# Side-chain swaps in a minibinder against a P-II family nitrogen regulator

The target is a P-II family nitrogen regulator from a Candidatus Melainabacteria bacterium.

Target sequence: MSSGFNASVASRSYTGLQPASQNTKYGDKEKEPAMKLVTAIIQPFMIDRLARALFKAPISGYTVTESQGSAKPDMSNPQYLVPRSKVEIVIREEHVEELINIILHAVGTHQDGDGLLFVTNIDQVVDIASGKRGADALKISPE

Starting binder sequence: MIRFDRSPLVNASEGAGGVLLGTMTEAAYLAFRAAHPEAFHGDTARARVEDEDGRRWLLQMVAYDDDDRLIVNTQLTPIPASDDR

All structures and binding effects here are model predictions, and experiments might show otherwise.

## The surface around the target's Pro44 and Phe45

Methionine in place of the binder's Gly15 is predicted to boost binding. Glycine makes no lasting contact, whereas methionine lies against the target's Pro44 and Pro83, probably adding buried nonpolar surface. This mutant becomes the current lead.

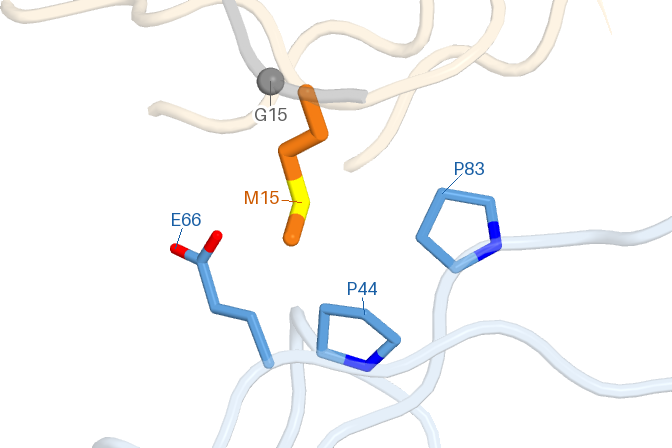
Methionine in place of Gly15 near the target's Pro44, Glu66 and Pro83, with the old side chain gray, the new one orange and target residues blue. The close-ups each come from a single predicted structure, whose polar contacts are dashed; a bond that most other predictions lack is treated as absent in the text.

Leucine in place of Asp43, phenylalanine in place of Gln60 and histidine in place of Tyr64 together give a predicted loss. Leucine forfeits a salt bridge to the target's Arg49, and phenylalanine a hydrogen bond to its Gln43. Histidine still touches Arg52 but lacks tyrosine's hydrogen bond to it and contact with Arg49. Any of these could matter, and none is kept.

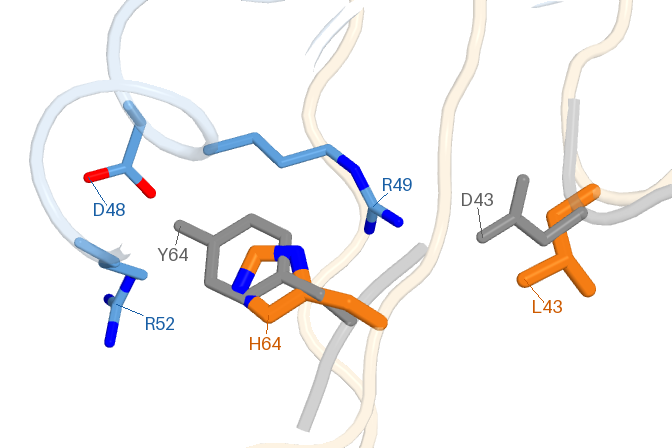
Histidine in place of Tyr64 and leucine in place of Asp43, with the target's Asp48, Arg49 and Arg52.

A mutant with glutamate in place of Ala16, methionine in place of Leu21 and methionine in place of Arg46 is predicted to be harmful. The first two swaps preserve their contacts. Met46, however, only grazes the target's Gln111 and cannot reproduce arginine's hydrogen bond to the Asp112 backbone, a plausible source of the loss.

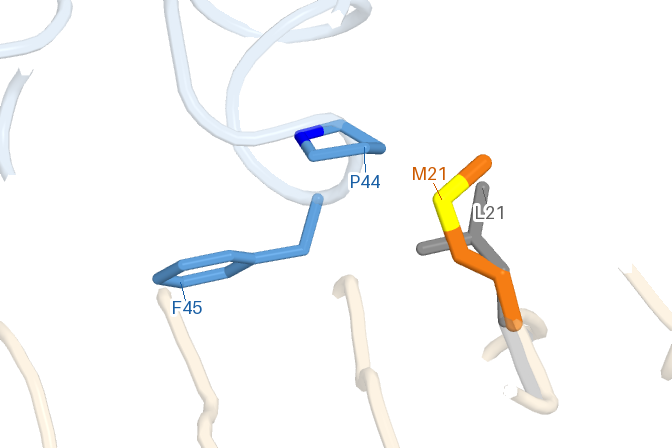
Methionine in place of Leu21, beside the target's Pro44 and Phe45.

On its own, histidine in place of Leu21 is predicted to be deleterious. Leucine rests on the target's Pro44 and Phe45, while histidine retains only Phe45. A polar ring seems less suited to this nonpolar patch, so leucine stays.

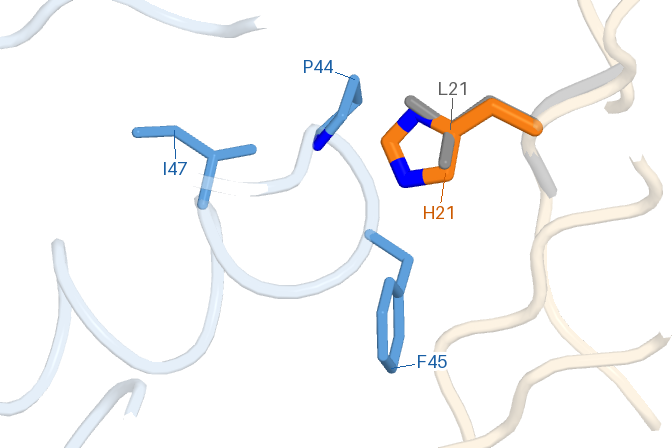
Histidine in place of Leu21, with the target's Pro44, Phe45 and Ile47.

Combining isoleucine in place of Asp66, histidine in place of Asn73 and tyrosine in place of Gln75 is predicted to be severely damaging. In the current lead, Asp66 pairs with the target's Arg52, Asn73 makes only glancing contacts, and Gln75 hydrogen-bonds to the Phe45 backbone. The mutant cannot be placed reliably on the target, so its contacts offer no way to divide the blame.

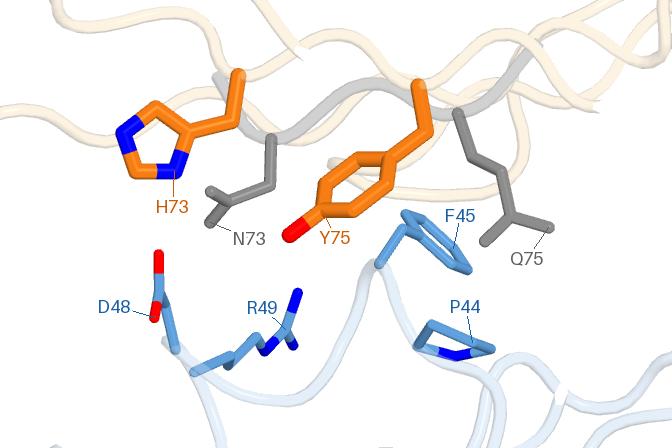
Tyrosine in place of Gln75 and histidine in place of Asn73, with the target's Pro44, Phe45, Asp48 and Arg49.

## The flanking loops and the helical face

Glutamine in place of His41, alanine in place of Arg46 and tyrosine in place of Asp66 are jointly predicted to diminish binding. Gln41 hydrogen-bonds to the target's Gln111, which histidine simply leans on. But alanine gives up arginine's hold on Gln111 and Asp112, and tyrosine touches Arg52 without a salt bridge. These losses apparently outweigh the new bond, and the current lead stands.

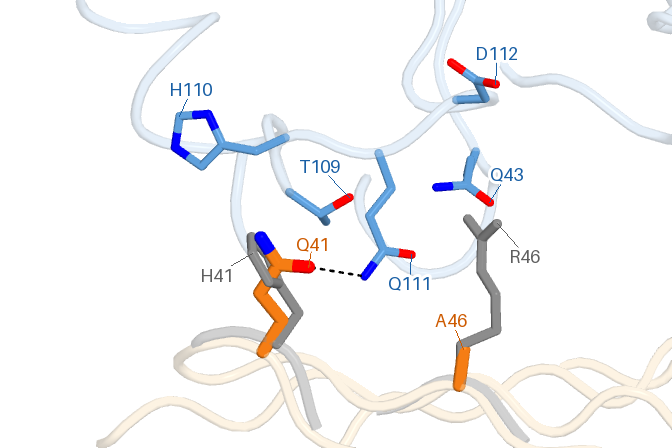
Glutamine in place of His41 and alanine in place of Arg46, near the target's Gln43 and its Thr109 to Asp112 loop.

Arginine in place of Ser7, alanine in place of Gln60 and phenylalanine in place of Asp83 bring a predicted gain. Position 7 stays clear of the target, while Phe83 makes new contact with the target's Asn77 and Tyr80. Ala60 still touches Phe45 but drops the hydrogen bond to Gln43, which the binder's Arg46 now engages. The binder's Ala16 backbone also bonds to the target's Glu66. No swap can be credited alone, and all three pass into the current lead.

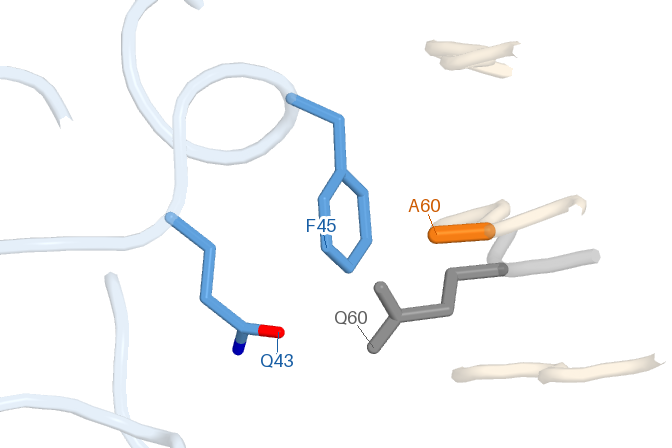
Alanine in place of Gln60, with the target's Gln43 and Phe45.

The next mutant, carrying aspartate in place of Ala16, glutamine in place of Met61 and threonine in place of Tyr64, is predicted to be harmful. Asp16 sits near the target's Glu66, likely trading a backbone hydrogen bond for repulsion. Threonine bonds to Arg49 but loses tyrosine's contacts with Asp48 and Arg52. Position 61 hardly reaches the target with either side chain.

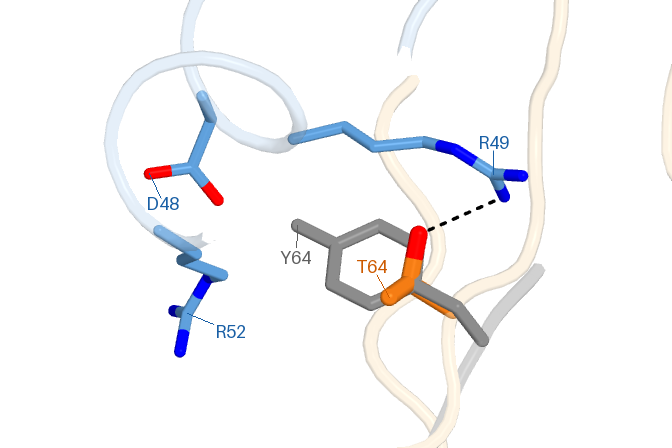
Threonine in place of Tyr64, with the target's Asp48, Arg49 and Arg52.

Serine in place of Asp66 is predicted to be neutral. A hydrogen bond to the target's Arg52 replaces the salt bridge, suggesting that a polar partner suffices here without a charge. The current lead retains aspartate.

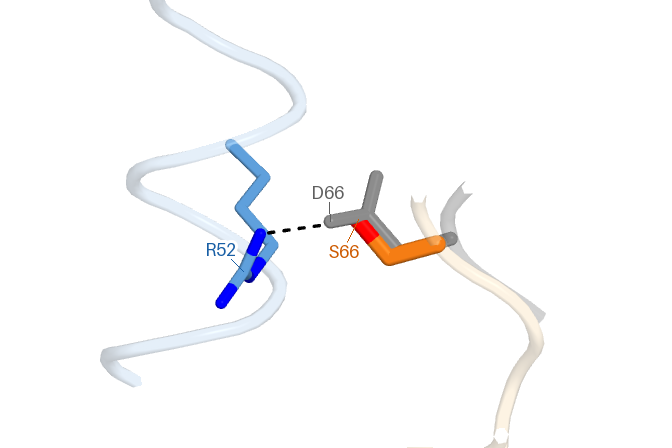
Serine in place of Asp66, beside the target's Arg52.

## Around the target's Gln43 to Arg52 stretch

A large predicted loss follows from tryptophan in place of Ala60. Tryptophan keeps contact with the target's Phe45 and even hydrogen-bonds to Gln43, but the binder's Arg46 loses Gln43 and its Ala16 loses Glu66. The bulky ring probably shifts the binder, consistent with the earlier loss in the mutant containing Phe60.

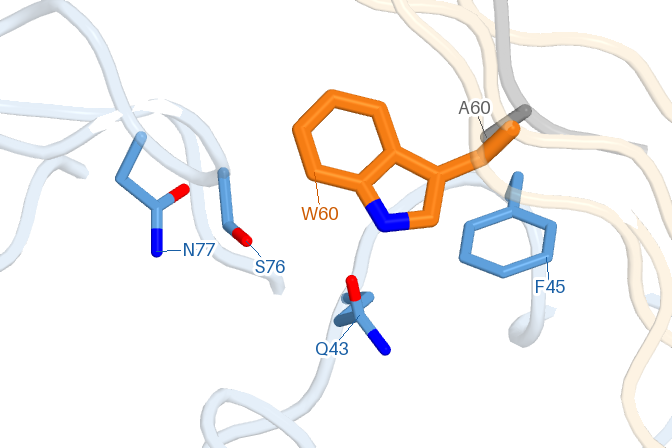
Tryptophan in place of Ala60, with the target's Gln43, Phe45, Ser76 and Asn77.

Threonine in place of His41, aspartate in place of Val62 and glutamate in place of Thr77 are together predicted to be strongly deleterious. Threonine lacks histidine's hydrogen bond to the target's Thr109 backbone, and Glu77 leaves Pro83 for Tyr80 and Val82. Asp62 gains a salt bridge to Arg49 but puts a charge against Phe45 and Met46, where valine's nonpolar surface presumably fits better.

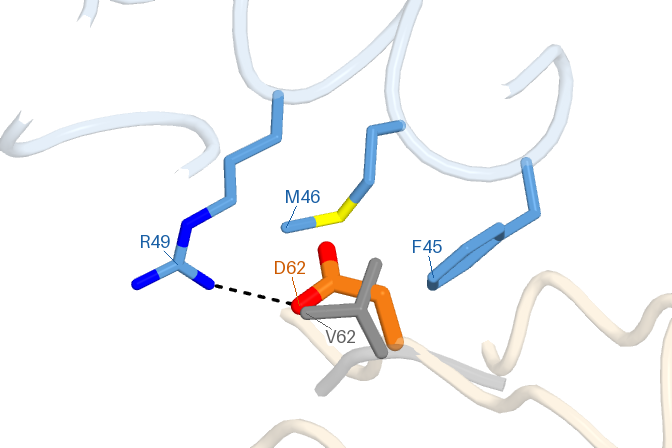
Aspartate in place of Val62, with the target's Phe45, Met46 and Arg49.

Glutamate in place of Arg46 is predicted to diminish binding. Arginine hydrogen-bonds to the target's Gln43 and pairs with Asp114, whereas glutamate finds no stable partner. Its shorter reach and its negative charge may both count against it.

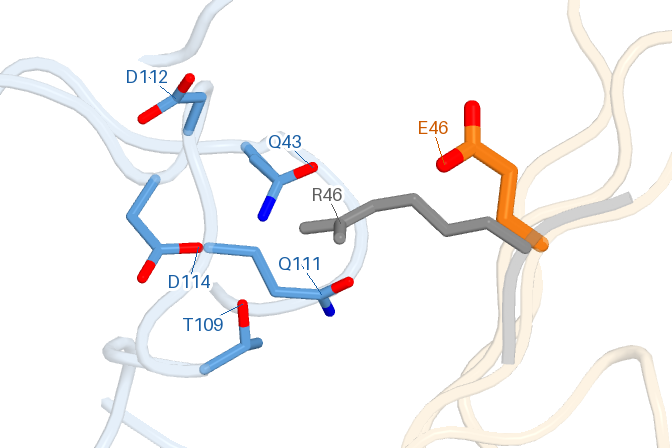
Glutamate in place of Arg46, with the target's Gln43, Thr109, Gln111, Asp112 and Asp114.

For glutamate in place of Tyr64, the result is a predicted loss. It forms a salt bridge with the target's Arg49 but surrenders tyrosine's hydrogen bond to Asp48 and its packing against Arg49 and Arg52. Broad coverage of this helix appears to be worth more than the charge pair.

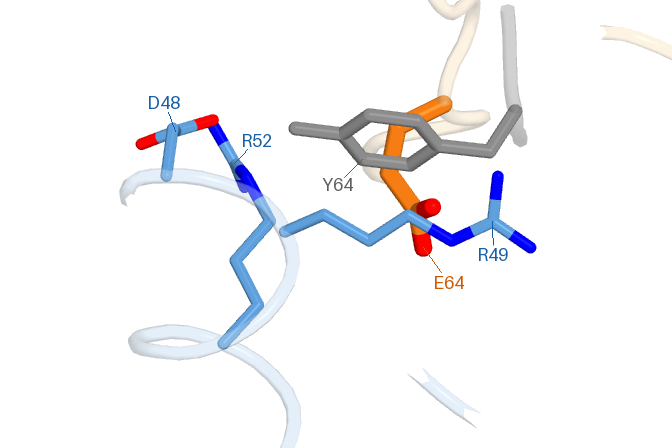
Glutamate in place of Tyr64, with the target's Asp48, Arg49 and Arg52.

With lysine in place of Tyr64, proline in place of Asp66 and glutamate in place of Asn73, the change is predicted to be highly damaging. Lys64 holds the target's Arg49 only through a backbone hydrogen bond, and Pro66 leaves Arg52 for Ala106. Glu73 pairs with Arg52 but brings a like charge close to Asp48, to which asparagine hydrogen-bonds. The contacts along the helix are extensively rearranged, and the current lead is unchanged.

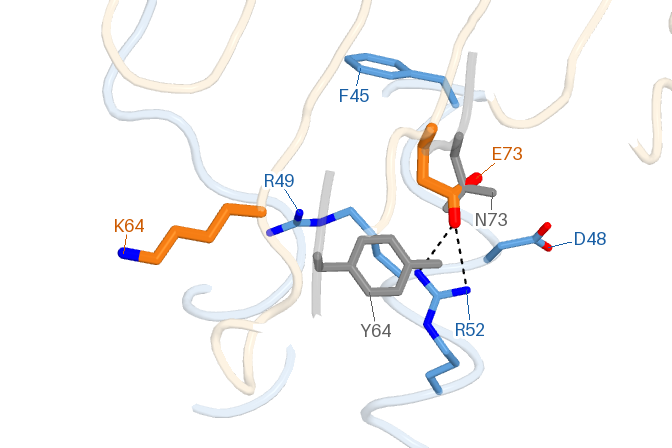
Glutamate in place of Asn73 and lysine in place of Tyr64, with the target's Phe45, Asp48, Arg49 and Arg52.

Isoleucine in place of Gln75 is predicted to be very harmful. Glutamine nestles against the target's Pro44 and Phe45 and hydrogen-bonds to the Phe45 backbone, which isoleucine's side chain cannot do. No dependable binding arrangement emerges, as with the mutant containing Tyr75, so this glutamine likely anchors the interface.

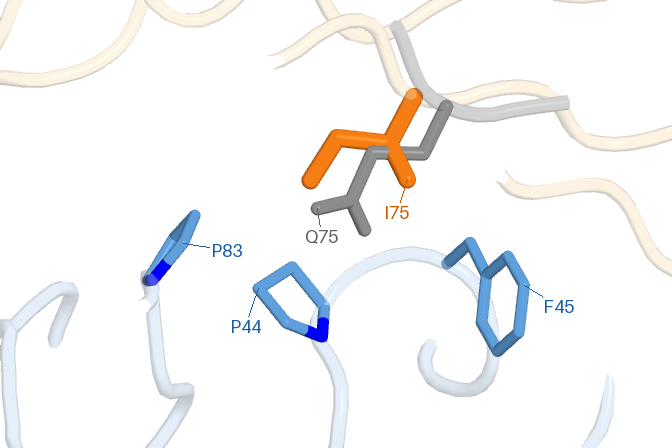
Isoleucine in place of Gln75, with the target's Pro44, Phe45 and Pro83.

Lysine in place of Leu21 is predicted to be deleterious. Both side chains touch the target's Pro44 and Phe45, so the local contacts do not explain the difference. A charge beside this nonpolar patch may be costly, and the binder's Phe83 also loses the target's Tyr80.

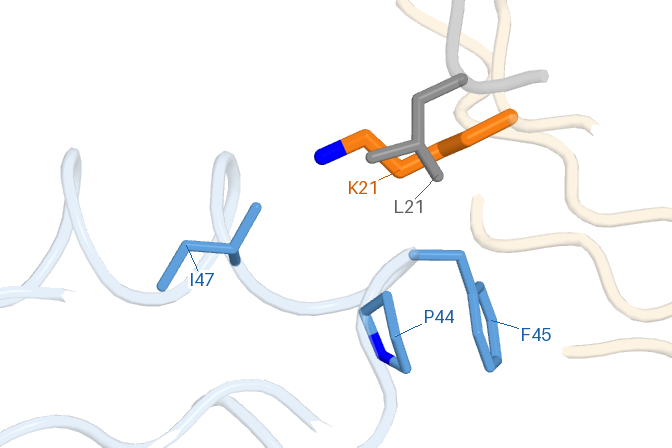
Lysine in place of Leu21, with the target's Pro44, Phe45 and Ile47.

Serine in place of Ala16, threonine in place of Val19 and tyrosine in place of Arg46 are collectively predicted to be beneficial. Serine adds a side-chain hydrogen bond to the target's Glu66 alongside the backbone one, and threonine preserves contact with Pro83. Tyrosine gives up the Asp114 salt bridge but keeps a hydrogen bond to Gln43 and lays its ring against Gln43 and Phase-adjacent nonpolar surface at Phe45. The separate contributions are unresolved, and all three swaps are kept.

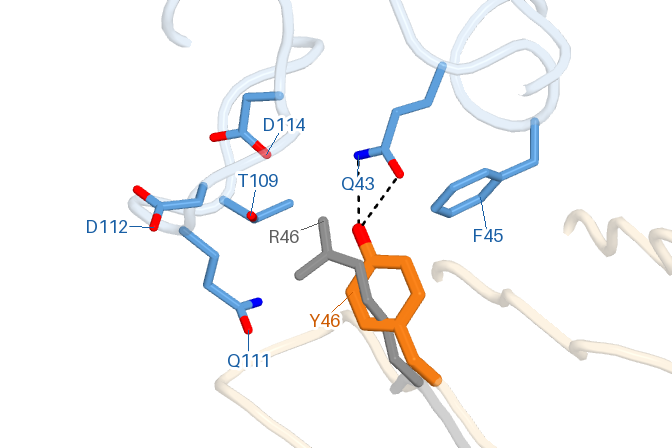
Tyrosine in place of Arg46, with the target's Gln43, Phe45, Thr109, Gln111, Asp112 and Asp114.

## The interface as a whole

This last mutant is the best overall, with a confidently modelled interface and a large predicted gain over the start. It carries the new binder residues Arg7, Met15, Ser16, Thr19, Tyr46, Ala60 and Phe83.

Final binder sequence: MIRFDRRPLVNASEMSGGTLLGTMTEAAYLAFRAAHPEAFHGDTAYARVEDEDGRRWLLAMVAYDDDDRLIVNTQLTPIPASFDR

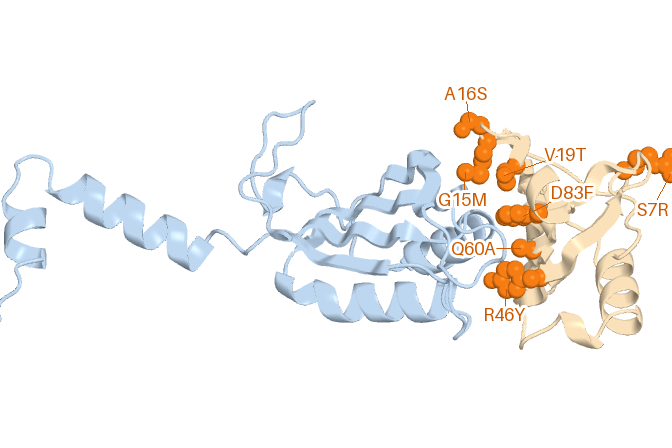
The final complex, with the target pale blue, the binder pale orange and side chains that differ from the start as orange spheres.

The predictions favor a binder built around the target's Pro44 and Phe45: glutamine at binder position 75 to bond to the backbone, nonpolar Met15, Leu21 and Val62 around it, and a small residue at 60. Along the target's helix, they favor Tyr64 across Arg49 and Arg52, a neutral Asn73 facing Asp48, and aspartate or serine at 66. Binder position 46 seems to need a long hydrogen-bonding side chain, such as arginine or tyrosine. Ser16 against the target's Glu66 and Phe83 against its Tyr80 extend the interface, though each is supported only in combination.

The predictions argue against replacing Gln75, adding bulk at 60, putting polar or charged groups at 21, and probably against placing acids beside the target's Glu66 or Asp48. A new salt bridge is a poor trade here when it costs well-fitted packing.